Fitting a nanobody to a PTS EIIB domain

The surface this nanobody covers combines hydrophobic helix residues, two strand positions and loops rich in charged side chains. It belongs to a PTS EIIB type-2 domain-containing protein from Bacillota. All structures and binding effects here are computed, not measured.

Target: MKIACVCAMGLGSSLILRMTVETALKQLHMKDVEVEVVDTSTARGSQADIIVSSHSFCEQLSDMGVAMIEVVNYTDANYIKEQLQKILFAQ

Starting nanobody: QVQLVESGGGLVQPGGRLRLSCAASGFRIHYVDMQWYRQSPGTERELVAAIKAAGTRTDYGDSVKGRFTISRDNAKTTVYLEMNSLKPEDTATYYCSAEIMDEQYWGRGTQVTVSS

The two are predicted to dock like this:
């Protein structure tokens, strides 16, 4: 499984978001999940199963038919854990 | 509530084929590692086949490689085990399993008997 972090601005914030996602995955005991940081064009060419990004990028990528985690606070691992659980147990 | 319900077992002659189905509910199978296990009386439960979350990556027990194929249909929330060239040694109860966040969930099993 692959998660793509699509950053709105700056390389620092994209690394913070990746670290937050990896923290959430560890706390959920989710194994064998690939996490990468990409721009929007790379995200469209990727085989990401979940997109984690800002509202504007999630909206731009909304036609991909991929689950989205829209983030406001890039350090909020608990929020990302909640969203991952929603994706897994949504049905 | 996570539920797994196997079907498609039965009696078949050596060299025959069967398709097992595992109907899943309470989670999205696309994001979850799914597995088939089997167990004969007096033996430990053994992995038969696995399909990784979000993809088509598969793994098989050595004794079934080339004969069995695991697959899933996300729209039907169902995992399959296609069993070809069946042997008496394949006689067992077959269990569907899901691994979700380091927890293992099990179905009730379906019996496969290969006998002439």

Numbering runs sequentially along each chain, not by an antibody scheme. The nanobody's CDR1 and CDR3 loops meet around the target's L88 and F89, while CDR2 faces its M1, D32 and D49. Each mutant is made from the best design so far, the parent sequence, and compared with it.

R28L changes a CDR1 arginine that rests against the target's A90 and shares a backbone hydrogen bond with its L88. What R28L does to predicted binding is weaken it. The mutant has no reliable modelled placement, so contacts cannot explain why.

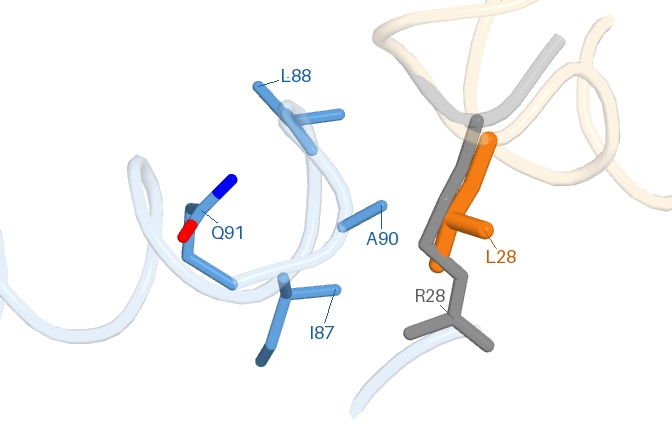
R28L near target I87, L88, A90 and Q91, with the old side chain gray, the new one orange and target residues blue. Only one of the repeated predictions is pictured each time, with dashes for its possible hydrogen bonds; some don't hold up in repeat predictions, and the text doesn't count them.

D102P replaces a CDR3 aspartate that touches target H29 and forms a salt bridge with target K31. With D102P in place, predicted binding is far weaker than for the parent sequence. No dependable pose emerges. Proline restricts the backbone and lacks an amide hydrogen, which may not suit this loop.

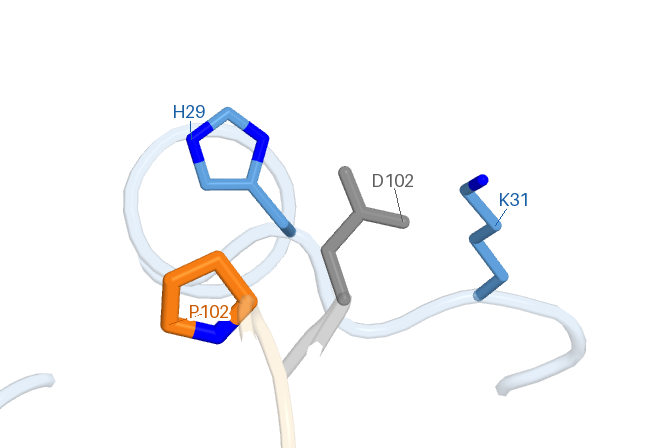
D102P overlaid on the parent's pose, beside target H29 and K31.

A54V enlarges a CDR2 alanine lying against the target's M1 and D49. The computed verdict is a loss. The binding geometry becomes uncertain, perhaps because branched valine crowds this spot.

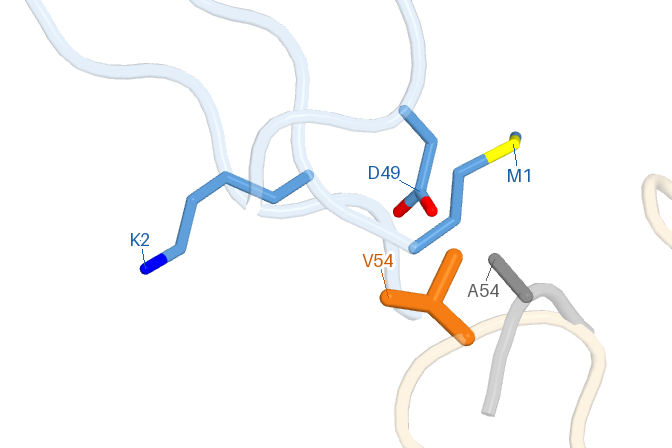
A54V with target M1, K2 and D49.

G26E+F27Y+Y31W reworks CDR1, where G26 grazes target F89 and Q91, F27 leans on that same F89, and Y31 sits among target M1, I50, I87 and L88. What the trio does to modelled binding is weaken it greatly. With no trustworthy pose, the blame cannot be divided.

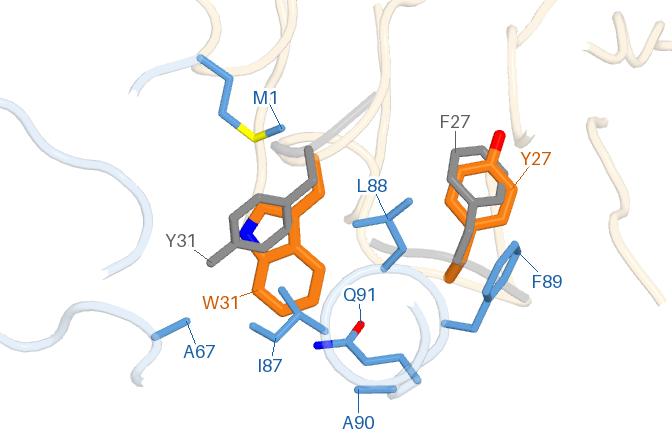
Y31W and F27Y overlaid on the parent's pose, near target M1, I87, L88 and F89.

R28N returns to the arginine beside target L88 and A90. With R28N in place, predicted binding is stronger, and this becomes the parent sequence. Asparagine keeps the backbone bond to L88 but gives up A90, and the binder's Y31 loses contact with L88. These contacts do not explain the gain.

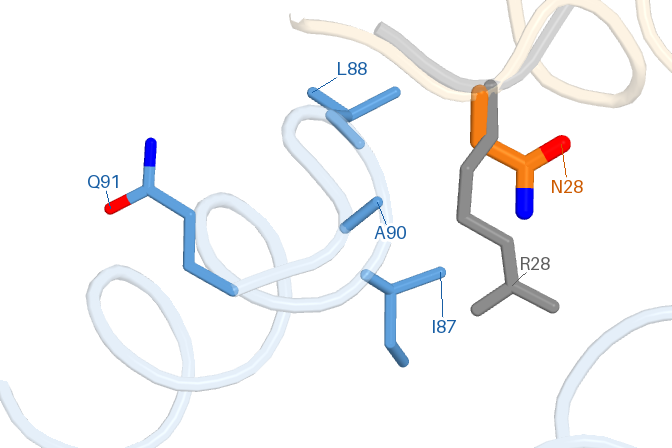
R28N with target I87, L88, A90 and Q91.

Y31M+K52Y+A53L spans CDR1 and CDR2. Y31 now touches target M1, D49, I50 and I87 and hydrogen bonds to D49's backbone, K52 pairs with target D32, and A53 brushes M1. The predicted verdict is a large loss. The pose is unresolved, though removing both an aromatic ring and a salt bridge is plausibly costly.

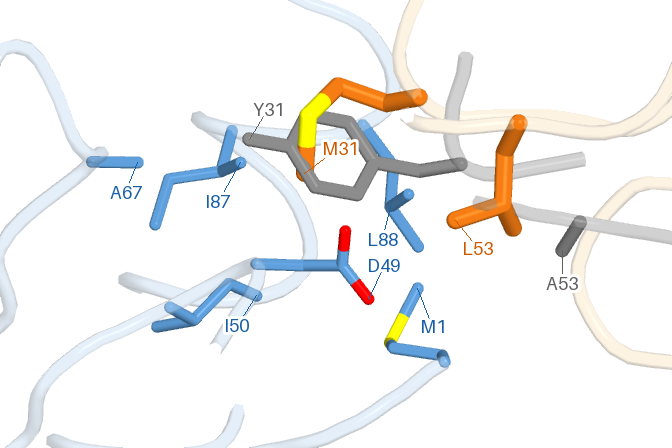
Y31M and A53L among target M1, D49, I50 and I87.

Y31G+I100K+M101F changes the same tyrosine and two CDR3 residues: I100, on target F89, and M101, against target L28, L88 and F89. Their effect on computed binding is to weaken it sharply. No convincing complex forms. Deleting a ring and putting charge beside a hydrophobic patch could both contribute.

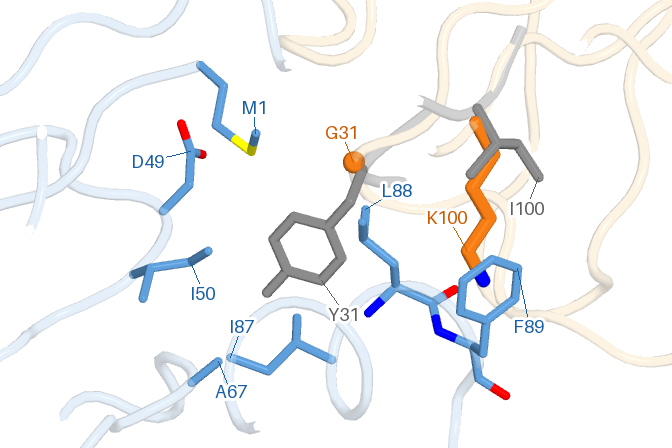
Y31G and I100K overlaid on the parent's pose, near target M1, I50, I87 and F89.

F27L+Y31A+D102G replaces the ring on target F89, the tyrosine by target M1 and I50, and the aspartate paired with target K31. With these in place, expected binding is far weaker. The placement is again uncertain. Losing two aromatic side chains may be responsible, but no mutation is tested alone.

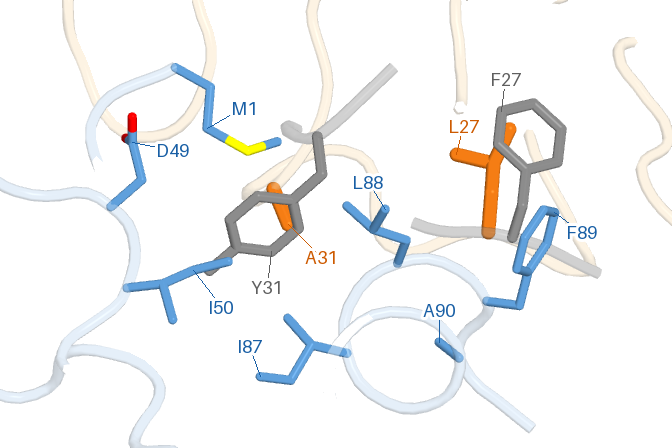
Y31A and F27L with target M1, I50, I87 and F89.

G26N+D102F alters the glycine at the edge of target F89 and the aspartate by target H29 and K31. The modelled verdict is a large loss. There is no reliable pose to inspect, but phenylalanine may fit poorly against that polar loop, or position 26 may need glycine's flexibility.

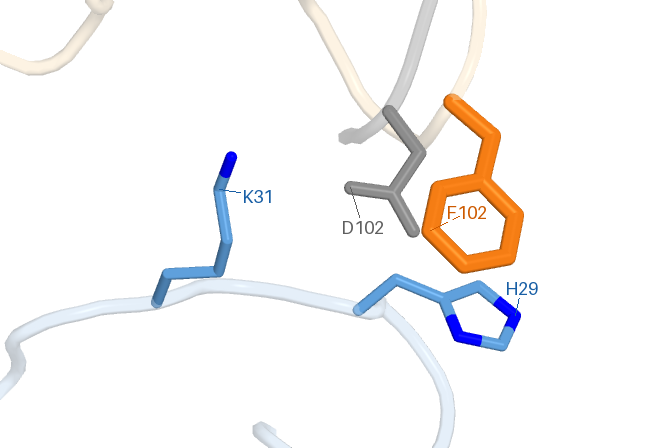
D102F beside target H29 and K31.

A54P+E99S+D102T changes the alanine on target M1 and D49, plus both CDR3 acids that form salt bridges with target K31. What this does to predicted binding is weaken it greatly. P54 keeps alanine's contacts, T102 still touches target H29, and Y31 regains target L88, but S99 makes no lasting contact. Leaving K31 without either acidic partner is a likely cost.

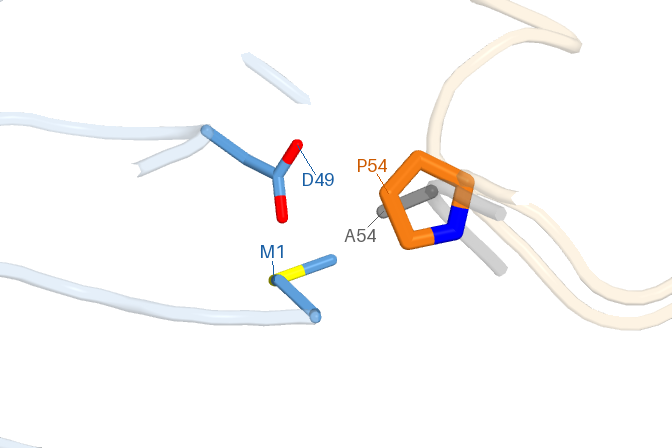
A54P against target M1 and D49.

H30Y+G55S replaces a CDR1 histidine that only skims target D49 and a CDR2 glycine with no stable target contact. With the pair in place, computed binding is stronger, and both join the parent sequence. Y30 lies against D49 and hydrogen bonds to it, while Y31 picks up target L88. S55 has no consistent partner, so tyrosine's longer reach is the likelier explanation, though it is not isolated.

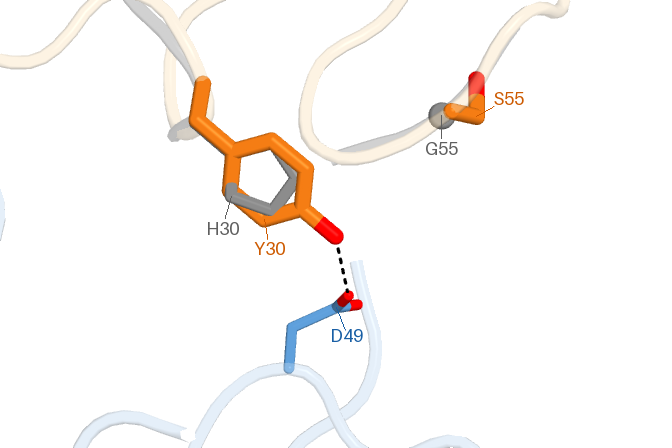
H30Y and G55S with target D49.

A54G+T56S+D102G trims the alanine on target M1 and D49, a CDR2 threonine with no regular contact, and the aspartate by target H29 and K31. The predicted verdict is a gain, and all three carry forward. G54 just brushes D49 and Y31 loses target L88, but two backbone hydrogen bonds appear: G102 to target H29, and A53 to target M1. Smaller side chains may let the backbones approach, while the binder's E99 still pairs with K31. D102G also appeared in a losing combination, so its company evidently matters.

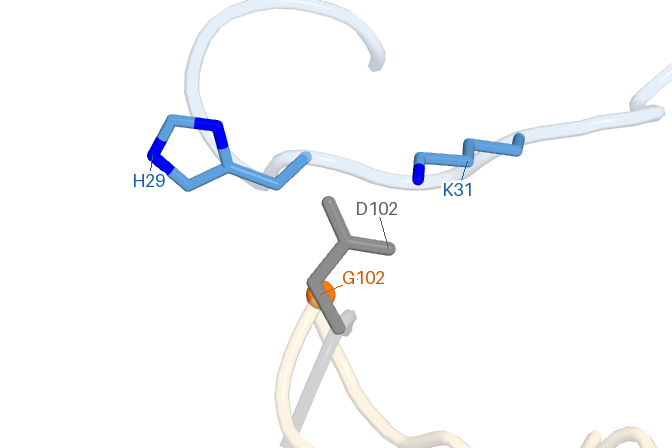
D102G beside target H29 and K31.

N28R restores arginine where asparagine holds the backbone bond to target L88. What it does to modelled binding is leave it about as is, so the parent sequence keeps N28. The bond persists, R28 reaches target A90, and Y31 touches L88 again. Asparagine's earlier advantage seems to depend on the surrounding sequence.

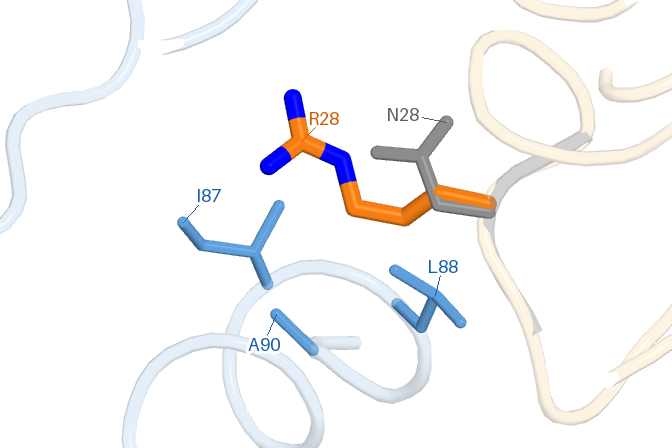
N28R with target I87, L88 and A90.

N28I+A53M changes two residues whose backbones bond to target L88 and M1, respectively. With both in place, predicted binding is far weaker. Both bonds survive, and contacts are added: I28 with target A90, M53 with M1, Y31 with L88, and M101 with target M30. Y31 does lose target D49, which might reflect an unfavorable shift, but the contacts do not explain so large a drop.

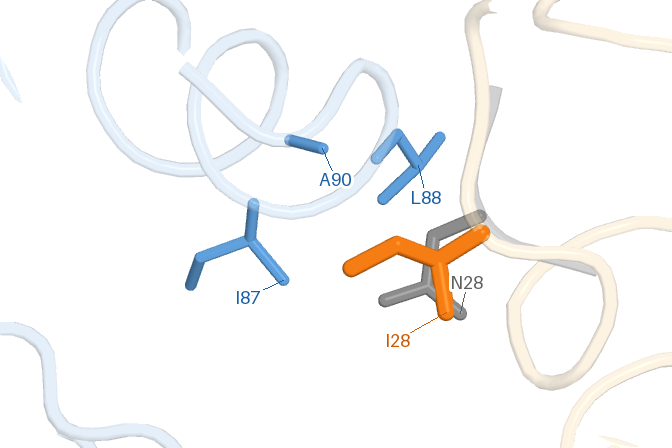
N28I with target I87, L88 and A90.

I100M swaps the CDR3 isoleucine resting on target F89. The computed verdict is a loss. Methionine still reaches F89, but its neighbor M101 loses target Q85. The stiffer, branched isoleucine may hold the loop in a better shape.

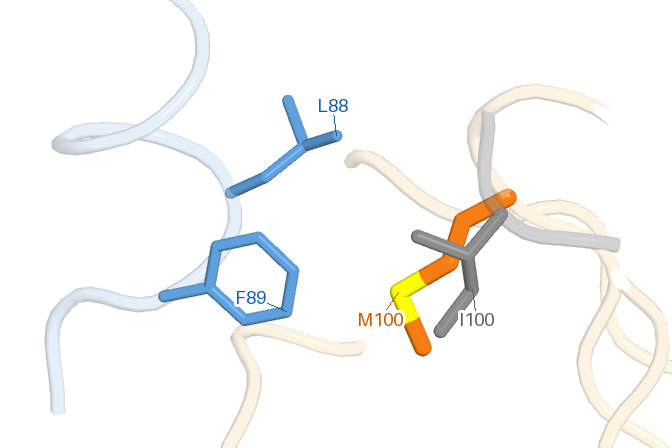
I100M beside target L88 and F89.

A53F+M101Y replaces the alanine bonded to target M1 and the methionine nestled among target L28, Q85, L88 and F89. Their effect on expected binding is to weaken it severely. No pose is dependable, and either ring may be too bulky for its site.

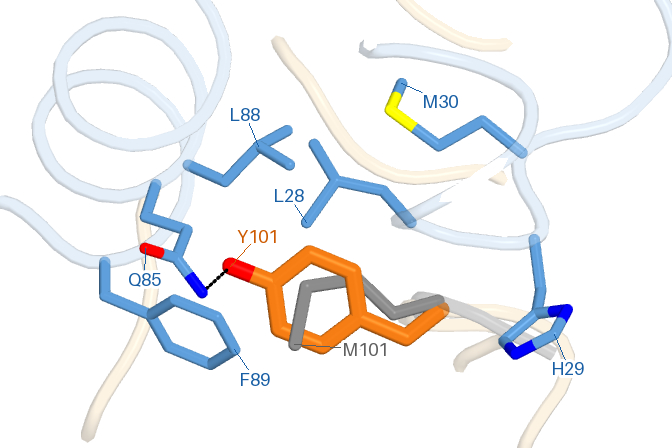
M101Y among target L28, Q85, L88 and F89.

Y31F removes the hydroxyl from the tyrosine touching target M1, D49, I50 and I87. With Y31F in place, predicted binding is about the same as for the parent sequence, which stays unchanged. Phenylalanine keeps the same neighbors, suggesting that the ring does most of the work.

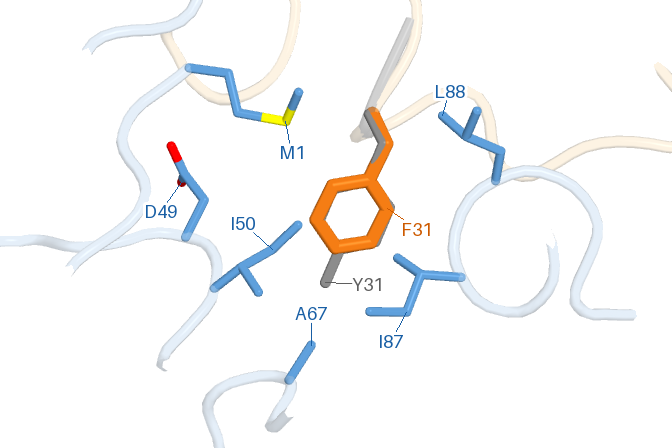
Y31F among target M1, D49, I50 and I87.

The best design is R28N+H30Y+A54G+G55S+T56S+D102G. It is predicted to bind far better than the starting nanobody, and its interface is modelled with confidence.

Final nanobody: QVQLVESGGGLVQPGGRLRLSCAASGFNIYYVDMQWYRQSPGTERELVAAIKAGSSRTDYGDSVKGRFTISRDNAKTTVYLEMNSLKPEDTATYYCSAEIMGEQYWGRGTQVTVSS

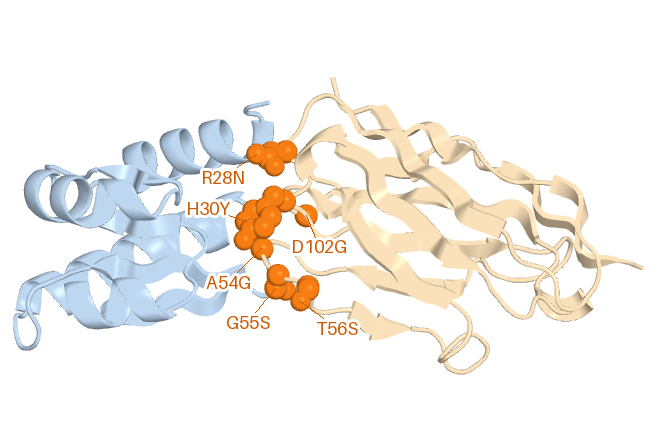
The whole final complex, with the target pale blue, the binder pale orange and side chains that differ from the start as orange spheres.

The predictions favor a hydrophobic center: binder F27 and I100 on target F89, flexible M101 against the target's helices, and tyrosine or phenylalanine at binder position 31. Around it, they favor designs with Y30 hydrogen bonding to target D49, K52 pairing with target D32, and E99 pairing with target K31. Binder positions 28, 53 and 102 bond through their backbones, and fare best with asparagine or arginine at 28 and small residues at 53, neighboring 54, and 102.

The predictions disfavor leucine at binder position 28, valine at 54, methionine at 100 and proline at 102. On the less direct evidence of combined mutations, they also argue against bulk at 53, a ring at 101, losing the ring at 31, and leaving the target's K31 without an acidic partner.